# Mutating a nanobody against a stress-response A/B barrel protein

The target was a stress-response A/B barrel domain-containing protein from Ustilaginomycotina.

Target sequence: MPVVHVVSFKYKDSVSSAERTELYNQFGTFQTECLYTDGKPYILDFQSSTENTSPENAGKGFHHIFISTFPSQDHVKYYLEQDPVHLAFVVKVKPALADAFIYDFEI

Starting nanobody, numbered sequentially along the chain: QVQLVESGGGLVQPGGSLRLSCAASRSLSRAVLVGWYRQAPGKERESVASHLTNLPPKYADSVKGRFTISRDNAKNTVYLQMNSLKPEDTAVYYCTTFSAYTLEYSWGQGTQVTVSS

All structures and effects described here were computed by prediction, not measured.

## Y to F at position 101

Binder Y101, in CDR3, lay against target L80 and E81 and hydrogen-bonded to E81. Mutation to F was a large predicted loss for binding. The variant could not be placed reliably on the target. Since F lacks only the hydroxyl, that hydrogen bond probably mattered.

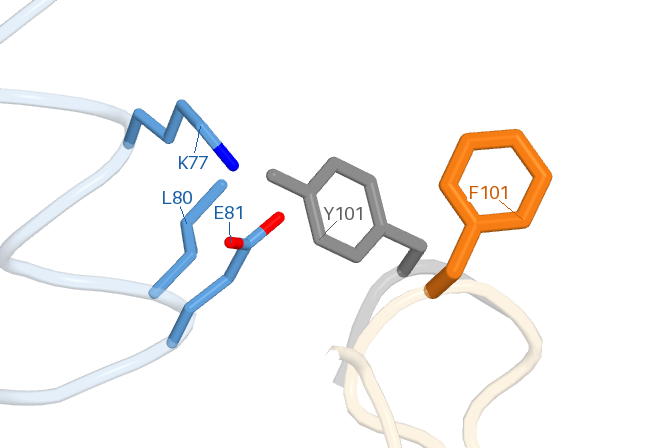
Y to F at position 101, with the old side chain gray, the new one orange, and target K77, L80 and E81 blue. Here and below, any dashes link polar atoms that lie close in one sampled model; the description keeps to bonds found in a majority of the models.

## K to E at position 58

Binder K58, in CDR2, had no stable contact with the target. With E there, binding was expected to be on par with the current lead's. E58 also made no lasting contact, which may explain why charge reversal was tolerated.

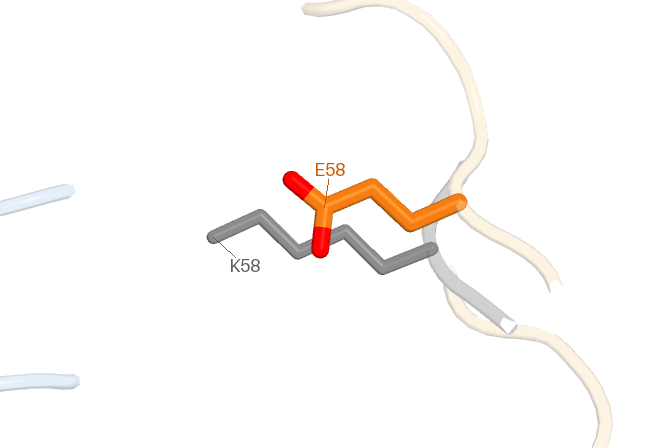
K to E at position 58, with no target residue nearby.

## V to I at position 34

Binder V34, in CDR1, did not consistently touch the target. Mutation to I seemed to leave predicted complex formation unaffected and was not kept. The added carbon found no steady partner.

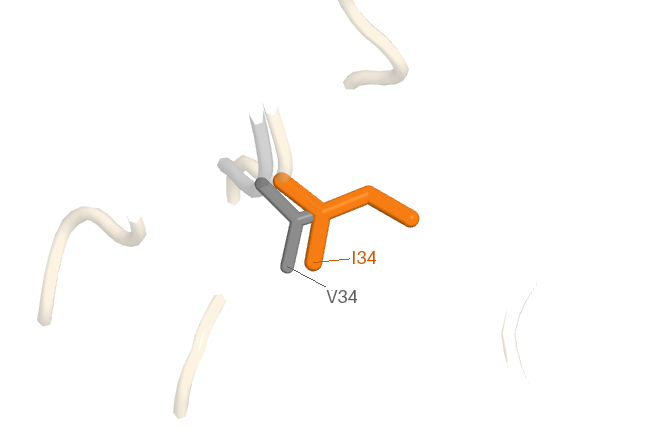
V to I at position 34, with no target residue in range.

## Y to N at position 101

A small amide replaced the binder ring that met target L80 and E81. The variant's modelled grip loosened greatly, and no convincing complex emerged. Hydrogen-bonding ability apparently did not suffice without tyrosine's reach and packing surface.

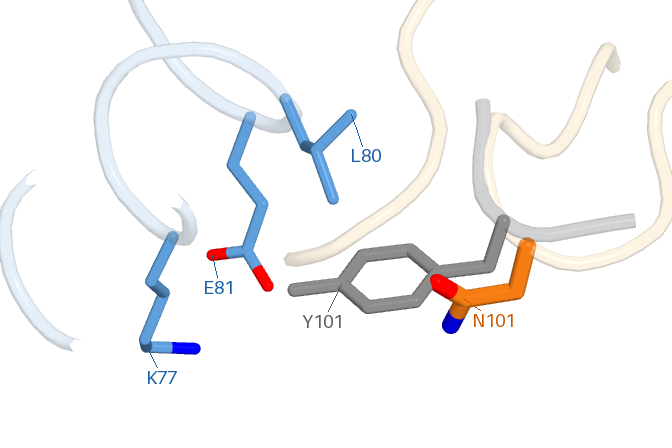
Y to N at position 101, overlaid on the earlier pose beside target K77, L80 and E81.

## T to I at position 53

Binder T53, in CDR2, rested against target Q82 and L87. The prediction for I read as a probable loss in affinity. I53 only grazed target E81, Q82 and L87, suggesting that a larger, nonpolar group fitted this partly polar spot poorly.

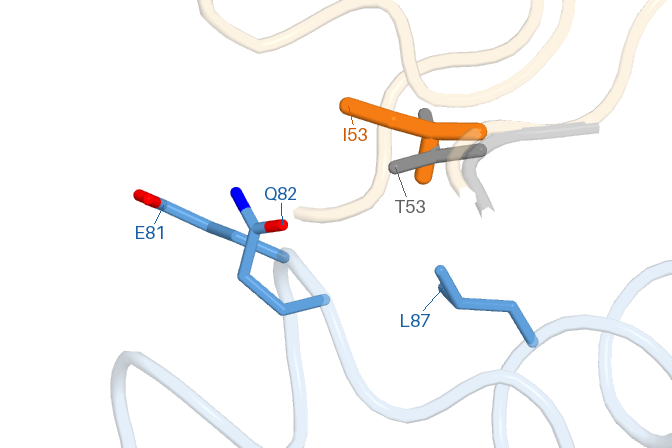
T to I at position 53, near target E81, Q82 and L87.

## N to Y at position 54

Binder N54, in CDR2, hydrogen-bonded to both the backbone and side chain of target Q82. Computationally, the binder carrying Y bound far less favorably than the current lead. It had no dependable placement, perhaps because the bulky ring could not reproduce the amide's bonding geometry.

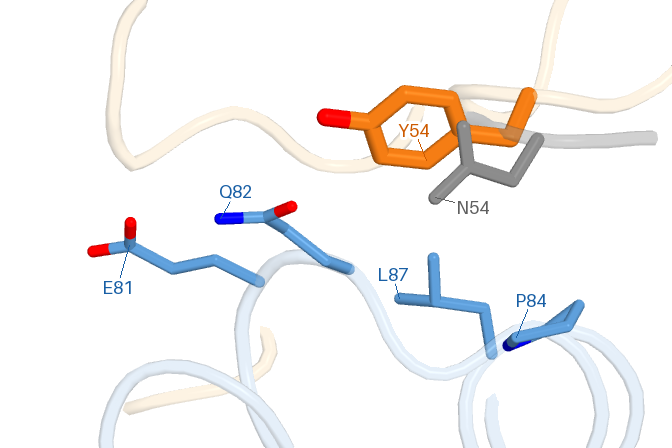
N to Y at position 54, near target E81, Q82, P84 and L87.

## Y to R at position 101

R replaced binder Y101, the partner of target L80 and E81. This was a large loss for predicted binding, with no well-defined complex. Although R could in principle pair with E81, charge seemed no substitute for a hydroxyl on a rigid ring.

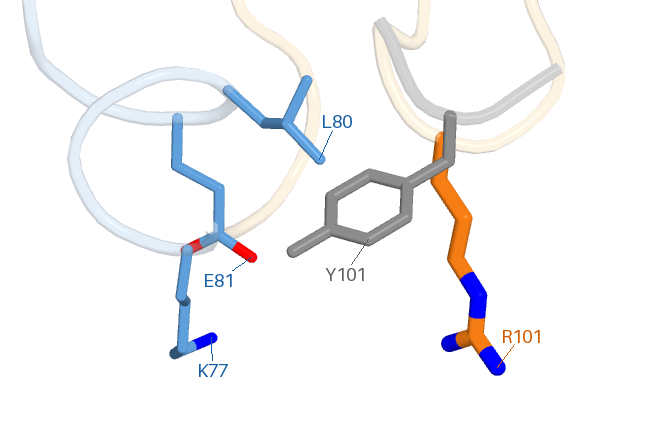
Y to R at position 101, overlaid on the earlier pose beside target K77, L80 and E81.

## A to L at position 100

Binder A100, in CDR3, just brushed target L80. For the L variant, binding was expected to be much weaker than the current lead's. Its placement was uncertain, and there may have been too little room for leucine.

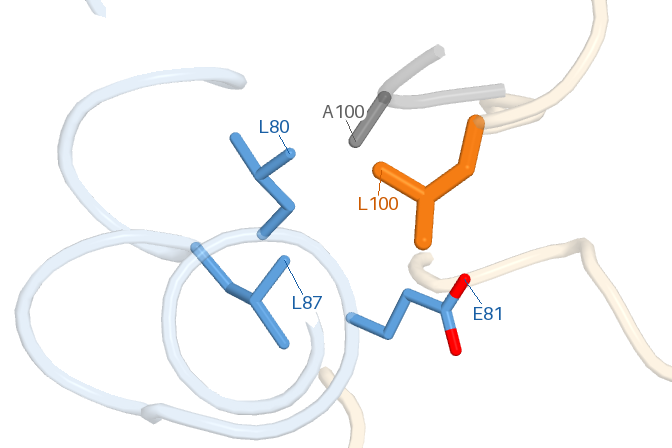
A to L at position 100, near target L80, E81 and L87.

## L to D at position 103 and Y to H at position 105

In CDR3, binder L103 made a backbone hydrogen bond to target K94, while binder Y105 skimmed target V91 and K94. Together, the mutations seemed to strongly disfavor modelled complex formation. No reliable arrangement emerged, and neither mutation could be blamed separately.

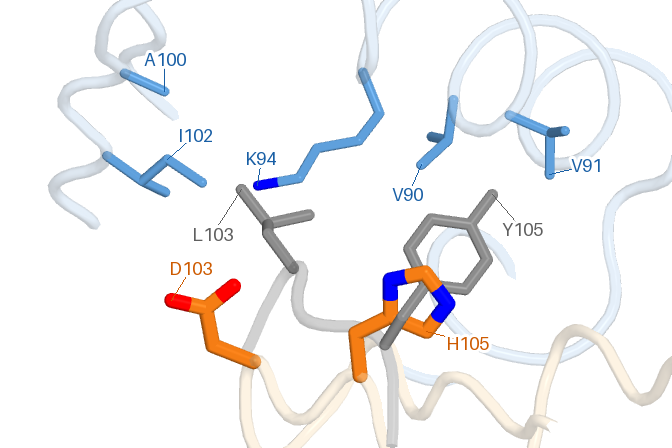
L to D at position 103 and Y to H at position 105, overlaid on the earlier pose near target V90, V91 and K94.

## N to H at position 54 and L to W at position 103

Binder N54 bonded to target Q82, and binder L103's backbone to target K94. The double variant's predicted grip loosened.

W103 kept its backbone bond and nestled among hydrophobic target residues F9, V90, V93, L97 and I102. H54 touched and bonded to Q82 but lost the bond to its backbone, while binder T53 and L55 lost contact with target Q82 and P84, respectively. The CDR2 losses may have outweighed any benefit from W103.

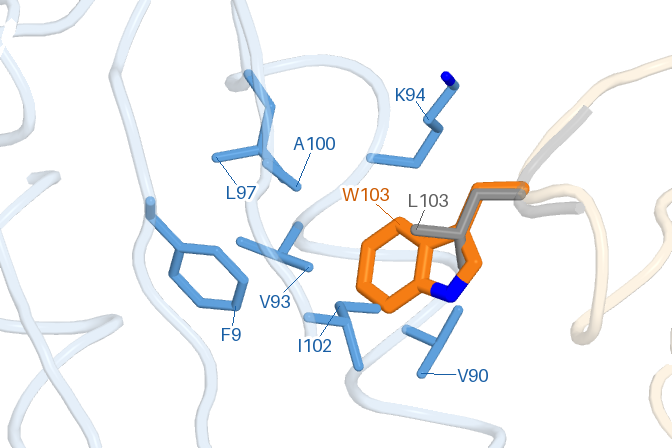
L to W at position 103, among target F9, V90, V93, K94, L97 and I102.

## L to Y at position 103

This mutation changed only binder L103, the backbone partner of target K94. The prediction pointed to a large loss in affinity. No trustworthy complex was obtained, so contacts could not explain why Y fared worse than the double variant containing W.

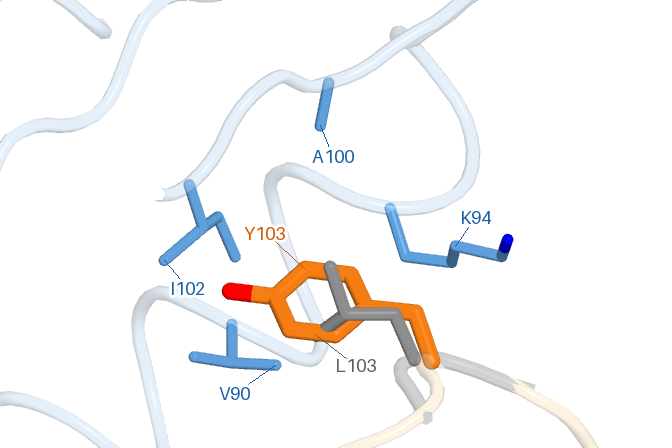
L to Y at position 103, near target V90, K94, A100 and I102.

## P to K at position 57

Binder P57, in CDR2, made no persistent target contact. Computationally, the binder carrying K bound favorably compared with the current lead and replaced it. K57 made no steady contact either, and binder L52 lost its contact with target A88. The contacts did not explain the gain, although removing proline might have relaxed the loop.

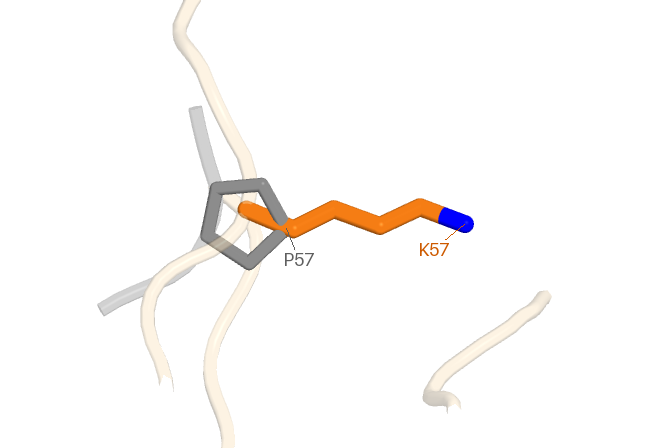
P to K at position 57, with no target residue nearby.

## L to F at position 52

Binder L52, in CDR2, sat against target L87 and V91. Mutation to F was a large predicted loss for binding. F52 retained only V91, and although binder L55 picked up L87, the salt bridge from binder E104 to target K94 disappeared. The ring probably shifted the interface.

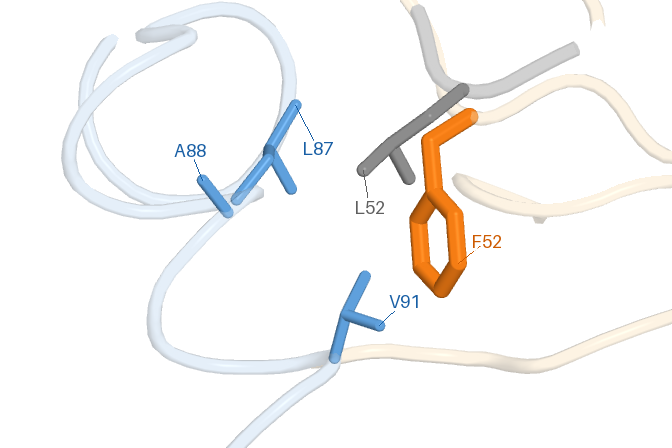
L to F at position 52, near target L87, A88 and V91.

## V to I at position 34

Binder V34, still without a stable target contact, was mutated again, now alongside K57. Expected binding was on par with the current lead's, so V stayed. I34 again made no lasting contact.

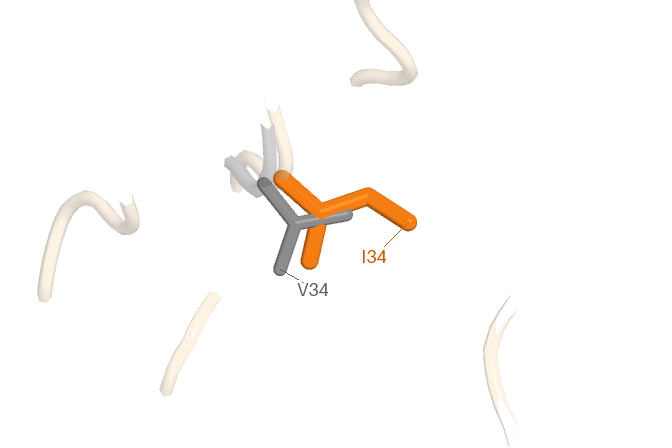
V to I at position 34, with no target residue close enough to draw.

## F to T at position 98 and A to L at position 100

In CDR3, binder F98 covered target V90, V91 and K94, and binder A100 lightly touched target L80. The pair seemed to sharply disfavor predicted complex formation, leaving no credible placement. L at position 100 had already been damaging alone, so the cost of removing the ring remained unknown.

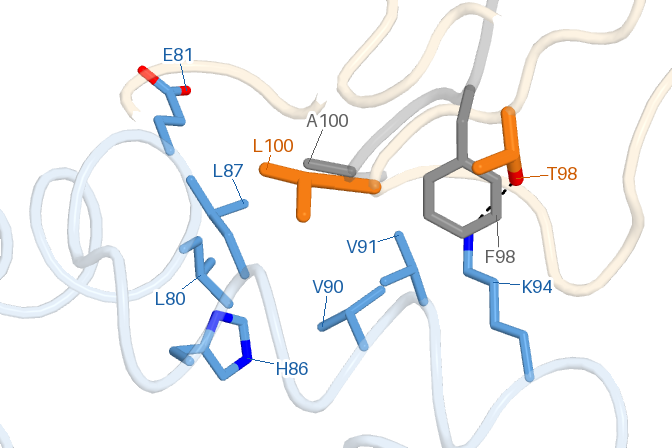
F to T at position 98 and A to L at position 100, near target L80, L87, V90, V91 and K94.

## L to R at position 103

R replaced binder L103, whose backbone bonded to target K94. The modelled grip loosened greatly, and the complex was poorly defined. A charged group may have been ill suited to the nearby hydrophobic target residues V90 and I102.

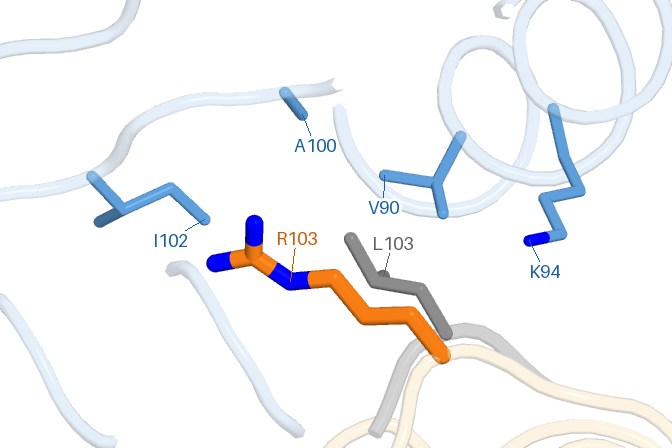
L to R at position 103, overlaid on the earlier pose beside target V90, K94 and I102.

## V to I at position 34 and L to F at position 55

Binder V34 lacked a steady partner, while binder L55, in CDR2, leaned on target P84 and A88. The prediction read as a probable gain in affinity, and both mutations entered the current lead.

I34 still had no stable contact, F55 lay against P84, and binder T53 lost its packing with target Q82. Because I34 alone had been neutral, F55 was the likelier cause, perhaps because aromatic rings pack well against proline.

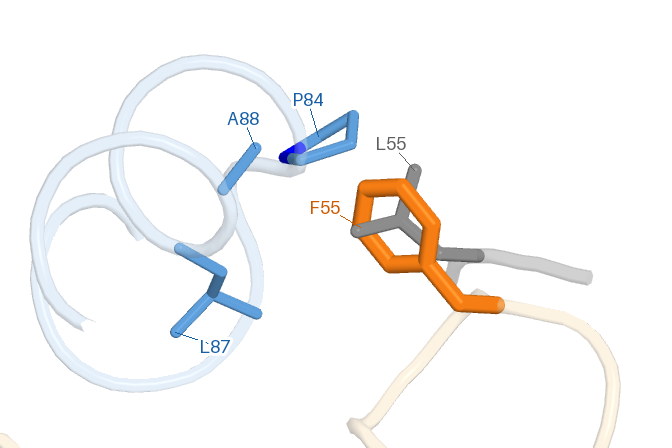
L to F at position 55, near target P84, L87 and A88.

## V to A at position 32

Binder V32, in CDR1, touched target E81 and L87. Computationally, the binder carrying A bound more favorably than the current lead, and the mutation was kept. A32 contacted only L87, but binder T53 regained target Q82 and binder A100 settled against target L80. The smaller side chain probably let neighboring loops approach more closely.

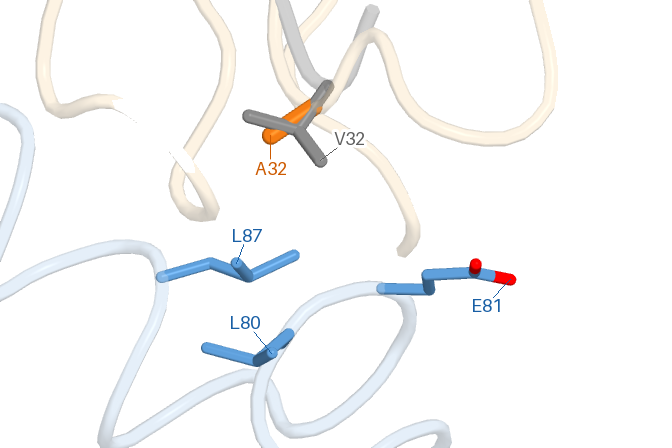
V to A at position 32, near target L80, E81 and L87.

## What the target wanted from a binder

The best design combined V to A at position 32, V to I at position 34, L to F at position 55 and P to K at position 57. It had a confidently modelled interface and was predicted to bind far better than the start.

Final sequence: QVQLVESGGGLVQPGGSLRLSCAASRSLSRAALIGWYRQAPGKERESVASHLTNFPKKYADSVKGRFTISRDNAKNTVYLQMNSLKPEDTAVYYCTTFSAYTLEYSWGQGTQVTVSS

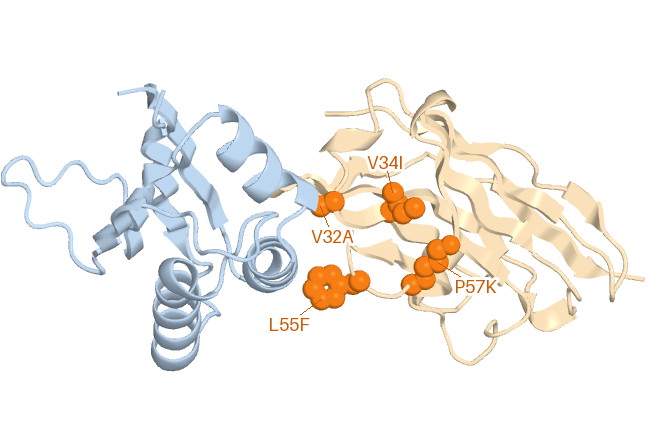
The final complex, with the target pale blue, the binder pale orange and the mutated side chains as orange spheres.

The predictions favored a close fit along the target's largely helical stretch from L80 to K94. On the binder, the polar anchors were Y101 bonding to target E81, N54 bonding to target Q82, and both E104 and the L103 backbone holding target K94. Hydrophobic packing came from binder L52 on target L87 and V91, F55 on P84 and A88, F98 on V90 and V91, and L103 on V90 and I102.

They also favored small side chains at binder positions 32 and 100, T over I at 53, and K over P at 57, while 34 and 58 tolerated the mutations tried. They argued against replacing Y101, adding bulk at 52, 54 or 100, and placing Y or R at 103.